Substitutions in a nanobody against a heavy-metal-associated domain protein

The target was a heavy-metal-associated domain protein from Planctomycetaceae.

Target sequence: MNAALPTLRALCGVFLLTAATTASAAPESPATTAAPAATVITVGEMCGGCVKRIEATLNPVDGIAKVRCDIQKKTVTVWPDPQVKLSPKWLWEAMESIGKTPEKLVGPSGTFTEKPKS

Starting nanobody, numbered sequentially along the chain: EVQLVESGGGLVQPGGSLRLSCTASGMISSIIAMGWYRQAPGNQRELAATIVSLGFTTYADSVKGRFTISRDKNTVYLQMNSLKPEDTAVYYCHLLALSRPSGLRTYWGQGTQVTVSS

This is the structural model for those sequences.
């Protein structure tokens, strides 16, 4: 007595279209696993001496896991230690102190083209 | 908590000299940079001189050759020679540090007035 129900339940299929599910939306934001949230800082010039100053000043900082400079792209990438949140203002002012004022900073807190407030 | 104690400053004739000092105190694990920014009336605060943890110095073009920054432990000094009227500003001590429990932070002094006038 049950197979006859397919038609009855067919409606259900229909409400399933509701697809219900949802949505289409597989949610996802960044479901990516925890890659450390790097900050990329663009500067006006980058040279070998600049790389040395930047790396020597920032690599030993407790809270920074790694720093990498790219001369062609004129960028500095800063990876924090796990669970550390690096202030974009701090990073901007650190770069100023090294003599490499940023033109742009892109990180977990957003994109900045002037000194961040925090 | 971290505190910056500034001293020096004052009124001097053109061509004269002044020496500023700033001492950082509190629960500081490491100092990444110290230095001074200055703000003349009607202007934005701008970097004048800074020294990073490994001793690299950065100077604004307008003060190169006349100002010398140096650091001894938690105290930074700015020797200002051949002072000009355009050096008139409030000079703010600046600290980039790792502090406990706050982490990587920036700190500012209260400012000290330097006035160069005939």
């Amino acid at each position: 007595m049950n197979a006859a129900l397919p038609t009855l339940r067919a409606l259900c299929g229909v409400f399933l279209l509701t697809a219900a599910t949802t949505a289409s939306a597989a949610p996802e934001s960044p479901a990516t696993t925890a890659a450390p949230a790097a900050t990329v800082i663009t500067v006006g010039e980058m040279c070998g001496g600049c790389v040395k100053r930047i790396e020597a000043t920032l690599n030993p900082v407790d809270g920074i896991a790694k720093v990498r400079c790219d001369i062609q792209k004129k960028t500095v990438t800063v990876w924090p230690d796990p669970q550390v949140k690096l202030s974009p203002k701090w990073l901007w002012e650190a770069m100023e102190s090294i003599g490499k004022t940023p033109e742009k900073l892109v990180g977990p807190s957003g994109t900045f083209t002037e000194k961040p407030k925090s | 908590e971290v505190q910056l104690v500034e001293s020096g400053g004052g009124l001097v004739q053109p061509g004269g000299s002044l020496r500023l000092s700033c001492t950082a105190s509190g629960m500081i694990s490491s100092i990444i940079a110290m230095g001074w920014y200055r703000q003349a009336p009607g202007n934005q605060r701008e970097l004048a001189a800074t020294i990073v943890s490994l001793g690299f110095t950065t100077y604004a073009d307008s003060v190169k050759g006349r100002f010398t920054i140096s650091r001894d432990k938690n105290t930074v000094y700015l020797q200002m020679n051949s002072l000009k009227p355009e050096d008139t500003a409030v000079y703010y001590c600046h600290l980039l540090a790792l502090s406990r429990p706050s982490g990587l932070r920036t700190y500012w002094g209260q400012g000290t007035q330097v006035t160069v006038s005939s």

All structures and binding changes described here were predicted by computation, not observed in experiments.

The first mutant, F56Y in the nanobody's CDR2, was predicted to bind more weakly than the starting design. Phe56 lay against the target's Arg53, and so did the tyrosine. The added hydroxyl found no hydrogen-bond partner on the target, but the contacts offered no clear reason for the decline. The starting design remained the current lead.

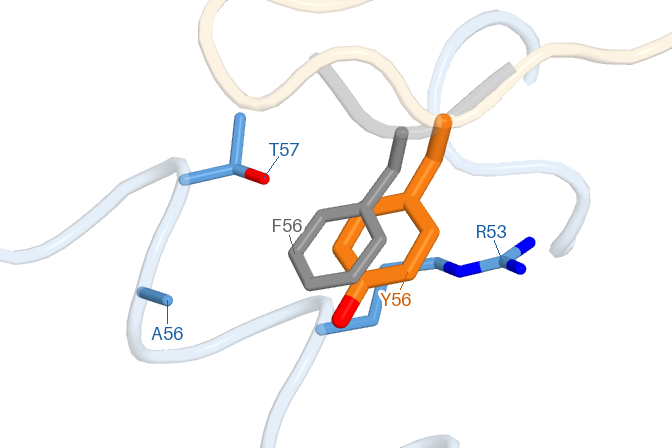
F56Y near the target's Arg53, Ala56 and Thr57, with the old side chain in gray, the new one in orange and target residues in blue. These views use one predicted model apiece and draw its polar contacts as dashes; the text goes by what most predictions agree on, which may be fewer bonds.

With L96F in CDR3, predicted affinity decreased sharply. Leu96 had nestled against Trp90, Glu93 and Ala94 on a target helix, whereas the mutant could not be placed on the target with confidence. Phenylalanine is also hydrophobic, so the difficulty probably lay in fitting its larger, flat ring.

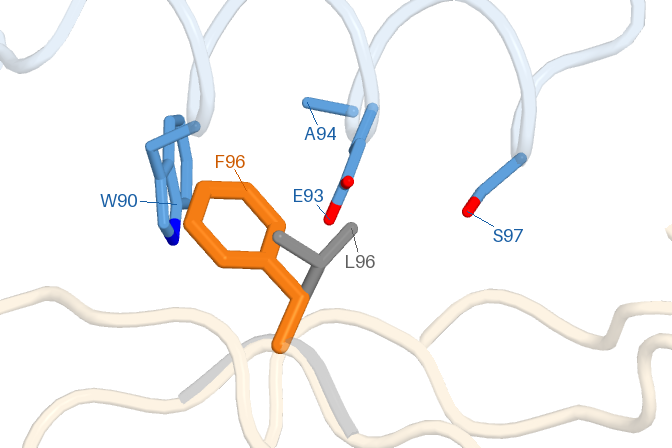
L96F, laid onto the earlier design's pose, with the target's Trp90, Glu93, Ala94 and Ser97.

V52I, in CDR2, was predicted to be severely damaging. Val52 sat where the target's Thr57, from one helical stretch, met Ser97 and Ile98 from another. Isoleucine adds only one carbon, yet no reliable complex emerged, which suggested very little spare room there.

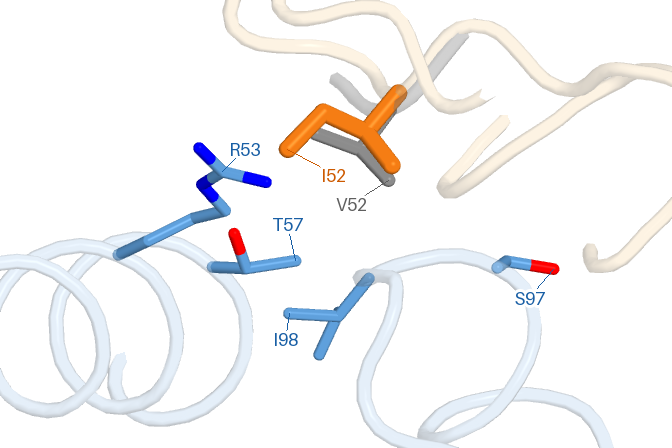
V52I beside the target's Arg53, Thr57, Ser97 and Ile98.

Computed binding went down steeply with T58V, also in CDR2. Thr58 had hydrogen-bonded to the backbone of the target's Ser97 and rested against Gly99. Valine, similar in shape but lacking the hydroxyl, touched the target's Arg53 and Ile98 instead. The nanobody's Val52 also lost contact with target Ser97 and Ile98, and its His94 lost a hydrogen bond to target Glu93. The hydroxyl seemed to help seat a much wider part of the interface.

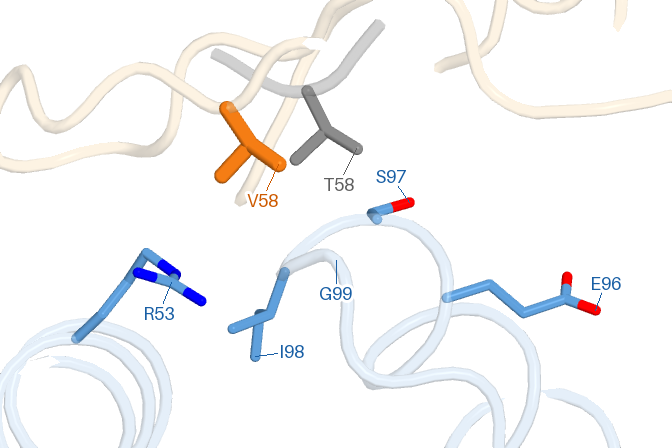
T58V with the target's Arg53, Glu96, Ser97, Ile98 and Gly99.

The CDR2 substitution L54N was predicted to impair binding. Leu54 had covered the target's Ala56, while asparagine only grazed Ala56 and Thr57, and the nanobody's Val52 slipped away from target Ile98. An alanine methyl group offers an amide nothing to hydrogen-bond with, so this patch likely suited a nonpolar partner better.

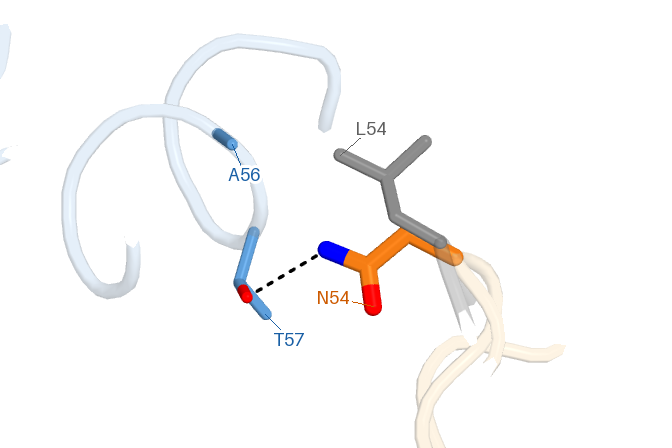
L54N next to the target's Ala56 and Thr57.

The V52Y mutant was predicted to bind far more weakly than the current lead, still the starting design. Valine's fit against the target's Thr57, Ser97 and Ile98 gave way to an uncertain binding mode. As with isoleucine, the simplest reading was that a larger side chain did not fit between the helices.

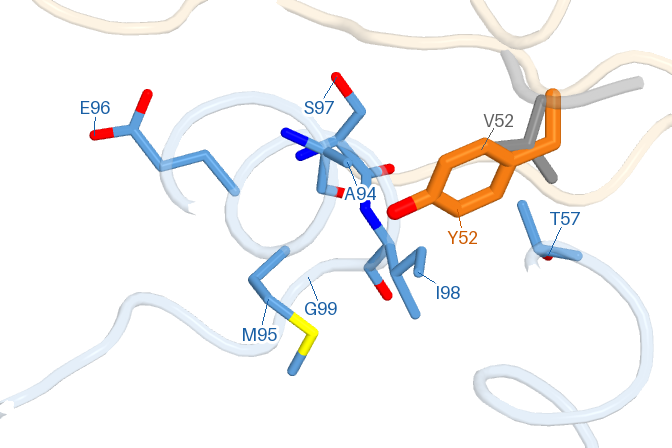
V52Y, laid onto the earlier design's pose, with the target's Thr57 and residues Ala94 through Gly99.

L96V brought a large decrease in predicted affinity. No dependable arrangement was found to replace the one in which leucine met the target's Trp90, Glu93 and Ala94. Valine is shorter and branches closer to the backbone, so it may not have reached them. Together with phenylalanine, it suggested that shape mattered here as well as hydrophobicity.

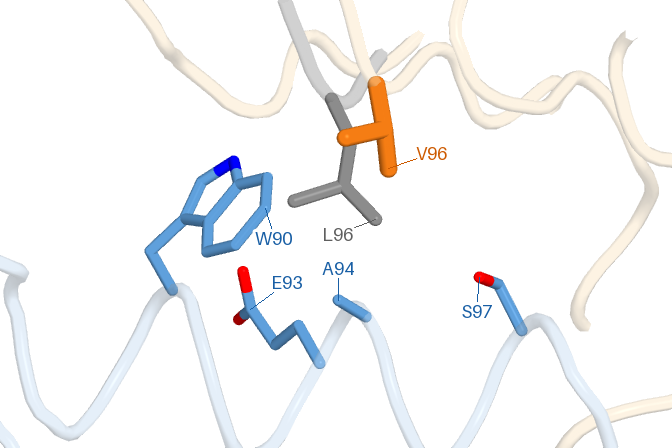
L96V facing the target's Trp90, Glu93, Ala94 and Ser97.

T58Y was predicted to impair binding severely, and the mutant's position on the target was left unresolved. Tyrosine has a hydroxyl, but carries it at the far end of a bulky ring. It probably could not reproduce threonine's close approach to the backbone around the target's Ser97 and Gly99.

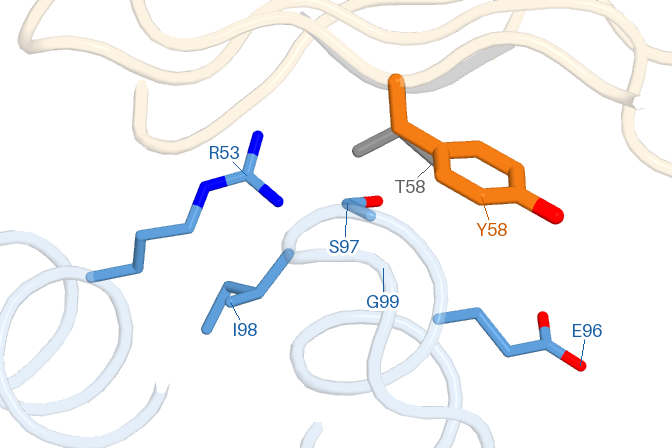
T58Y, laid onto the earlier design's pose, with the target's Arg53, Glu96, Ser97, Ile98 and Gly99.

For H94Y, at the base of CDR3, computed binding went far down. His94 had hydrogen-bonded to the target's Glu93, and the tyrosine mutant gave no trustworthy complex. Tyrosine can also donate a hydrogen bond to a carboxylate, but its longer reach may have been wrong for this spacing.

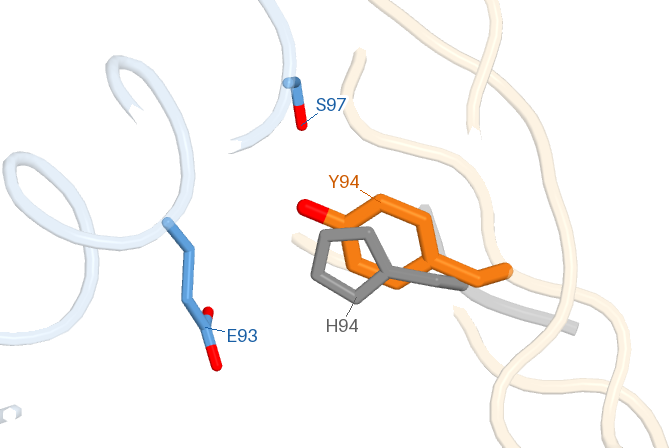
H94Y near the target's Glu93 and Ser97.

L104M, in CDR3, was predicted to improve binding. Leu104 had touched the target's Val61 and Trp90. Methionine kept Trp90 and traded Val61 for Ile64 and Leu86, its longer, flexible chain apparently reaching further into this hydrophobic patch. Nearby, the nanobody's Leu98 picked up target Val61 and the backbone of its Ala97 gained a hydrogen bond to Trp90, although its Val52 lost contact with target Ile98. This mutant became the current lead.

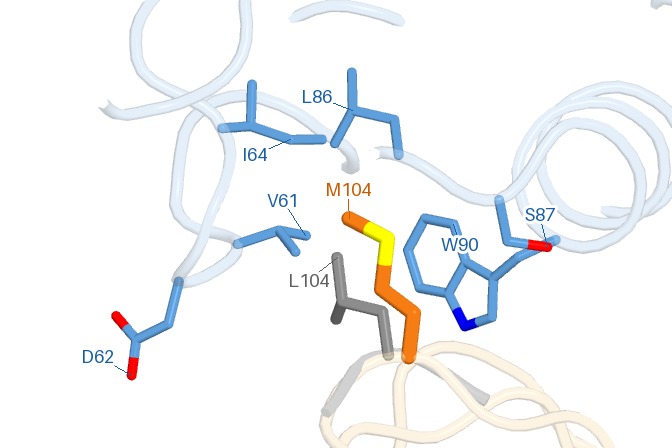
L104M among the target's Val61, Asp62, Ile64, Leu86, Ser87 and Trp90.

Predicted affinity increased when T106S was added in CDR3. In the current lead, Thr106 leaned against the target's Trp90 and Glu93 without the hydrogen bond to Glu93 it had made in the starting design. Serine formed that bond, perhaps because its hydroxyl could turn more freely without the neighboring methyl group. The backbone of the nanobody's Arg105 also gained a hydrogen bond to Trp90, and its Val52 regained target Ile98. The double mutant became the current lead.

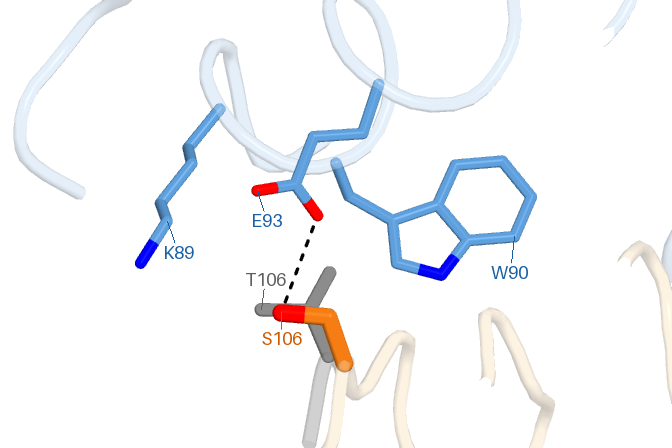
T106S with the target's Lys89, Trp90 and Glu93.

S30R, in CDR1, was predicted to be tolerated, leaving binding about the same. Ser30 had no persistent contact with the target. Arginine reached the backbone of the target's Pro60 and hydrogen-bonded to it, while the nanobody's Leu98 lost contact with target Asp62. The gain and loss may have offset each other, and the substitution was not carried forward.

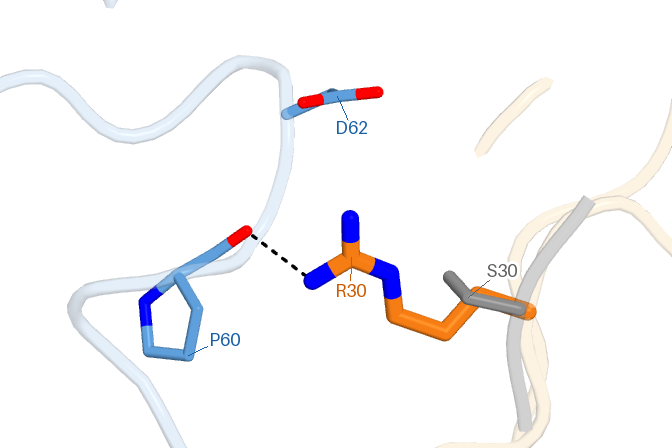
S30R near the target's Pro60 and Asp62.

Computed binding went down drastically with L96R. Leucine's contacts with the target's Trp90, Glu93 and Ala94 were replaced by no well-defined interface. Glu93 might have looked like a salt-bridge partner, but a long, charged side chain was probably a poor match for a spot that seemed to need leucine's particular nonpolar shape.

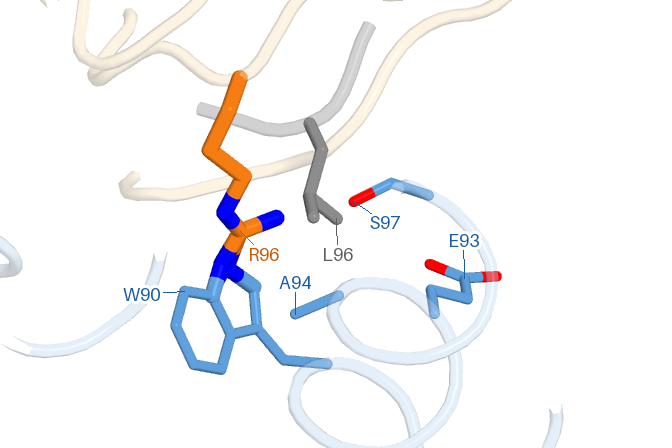
L96R with the target's Trp90, Glu93, Ala94 and Ser97.

The S106V mutant was predicted to bind much more weakly than the current lead, and could not be positioned reliably. Valine removed the hydroxyl that bonded to the target's Glu93 and put a branched, nonpolar group in its place. The predicted order of serine, then threonine, then valine suggested that this site favored a hydroxyl with as little bulk as possible.

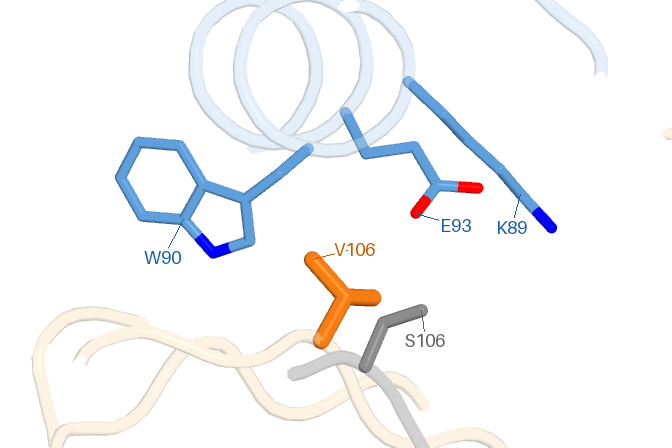
S106V beside the target's Lys89, Trp90 and Glu93.

T58S was predicted to be tolerated, with essentially unchanged binding. In the current lead, Thr58 hydrogen-bonded to the backbone of the target's Ser97 and Gly99. Serine bonded to the backbone of Ile98 between them, and the nanobody's framework Leu47 lost contact with target Glu96. Set beside valine and tyrosine, this pointed to a short side chain with a hydroxyl as the requirement, with the methyl group optional. The current lead kept threonine.

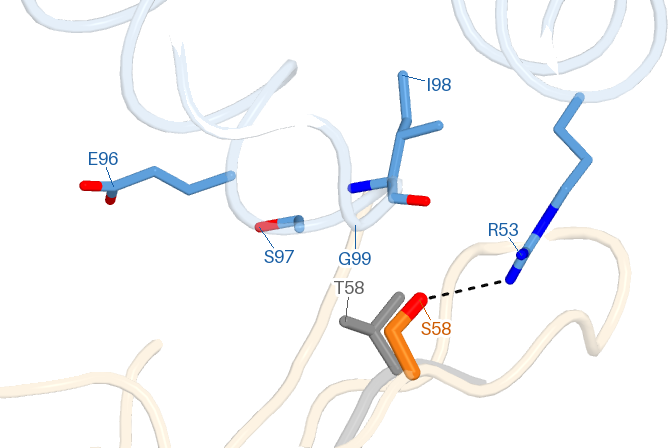
T58S with the target's Arg53, Glu96, Ser97, Ile98 and Gly99.

A97F, in CDR3, was predicted to be advantageous. Like alanine, phenylalanine hydrogen-bonded to the target's Trp90 through its backbone, and the ring added no target contact. The nanobody's Tyr37 and Leu47 both lost their interactions with target Glu96, and its Thr58 lost the bond to target Ser97. These contacts did not explain the gain, though an effect on the loop's shape was possible. The mutant became the current lead.

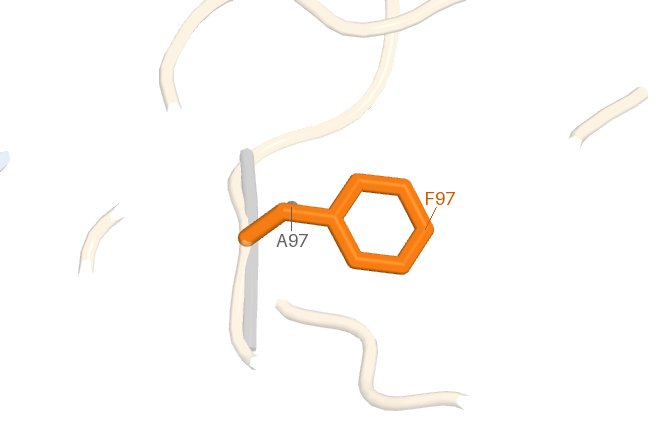
A97F, with no target residue close enough to be drawn.

The best design overall combined L104M, T106S and A97F. It was predicted to bind far more tightly than the starting nanobody, with a confidently modelled interface.

Final sequence: EVQLVESGGGLVQPGGSLRLSCTASGMISSIIAMGWYRQAPGNQRELAATIVSLGFTTYADSVKGRFTISRDKNTVYLQMNSLKPEDTAVYYCHLLFLSRPSGMRSYWGQGTQVTVSS

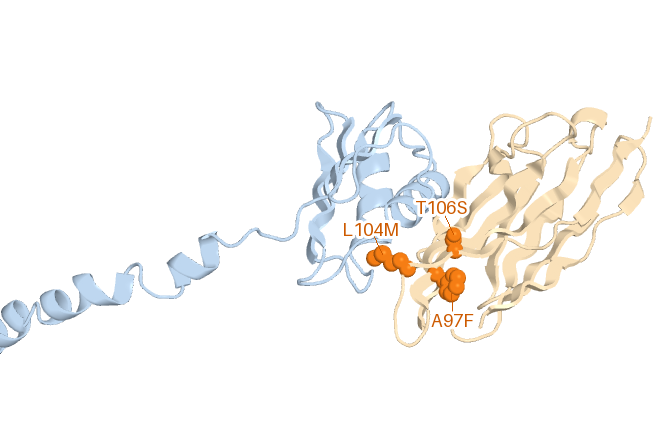
The whole final complex, with the target in pale blue, the nanobody in pale orange and the side chains that differ from the start as orange spheres.

On the CDR3 side, the predictions favored a binder built around the target's Trp90 and Glu93. They preferred leucine at nanobody position 96, methionine at 104 to reach target Ile64 and Leu86, and histidine over tyrosine at 94 beside Glu93. Serine did best at 106, hydrogen-bonded to Glu93, while the backbones of positions 97 and 105 bonded to Trp90. Phenylalanine was favored over alanine at 97 for reasons that remained unclear.

On the CDR2 side, the predictions favored the compact valine at nanobody position 52 between the target's helices, leucine at 54 over target Ala56, and phenylalanine at 56 against target Arg53. Position 58 needed threonine or serine to bond with the target backbone from Ser97 to Gly99.

The changes to avoid, by these predictions, were extra bulk at nanobody positions 52, 58 and 94, loss of the hydroxyl at 58 or 106, and a larger, smaller or charged replacement for Leu96. Added polarity at 54 or 56 was also disfavored, though less severely.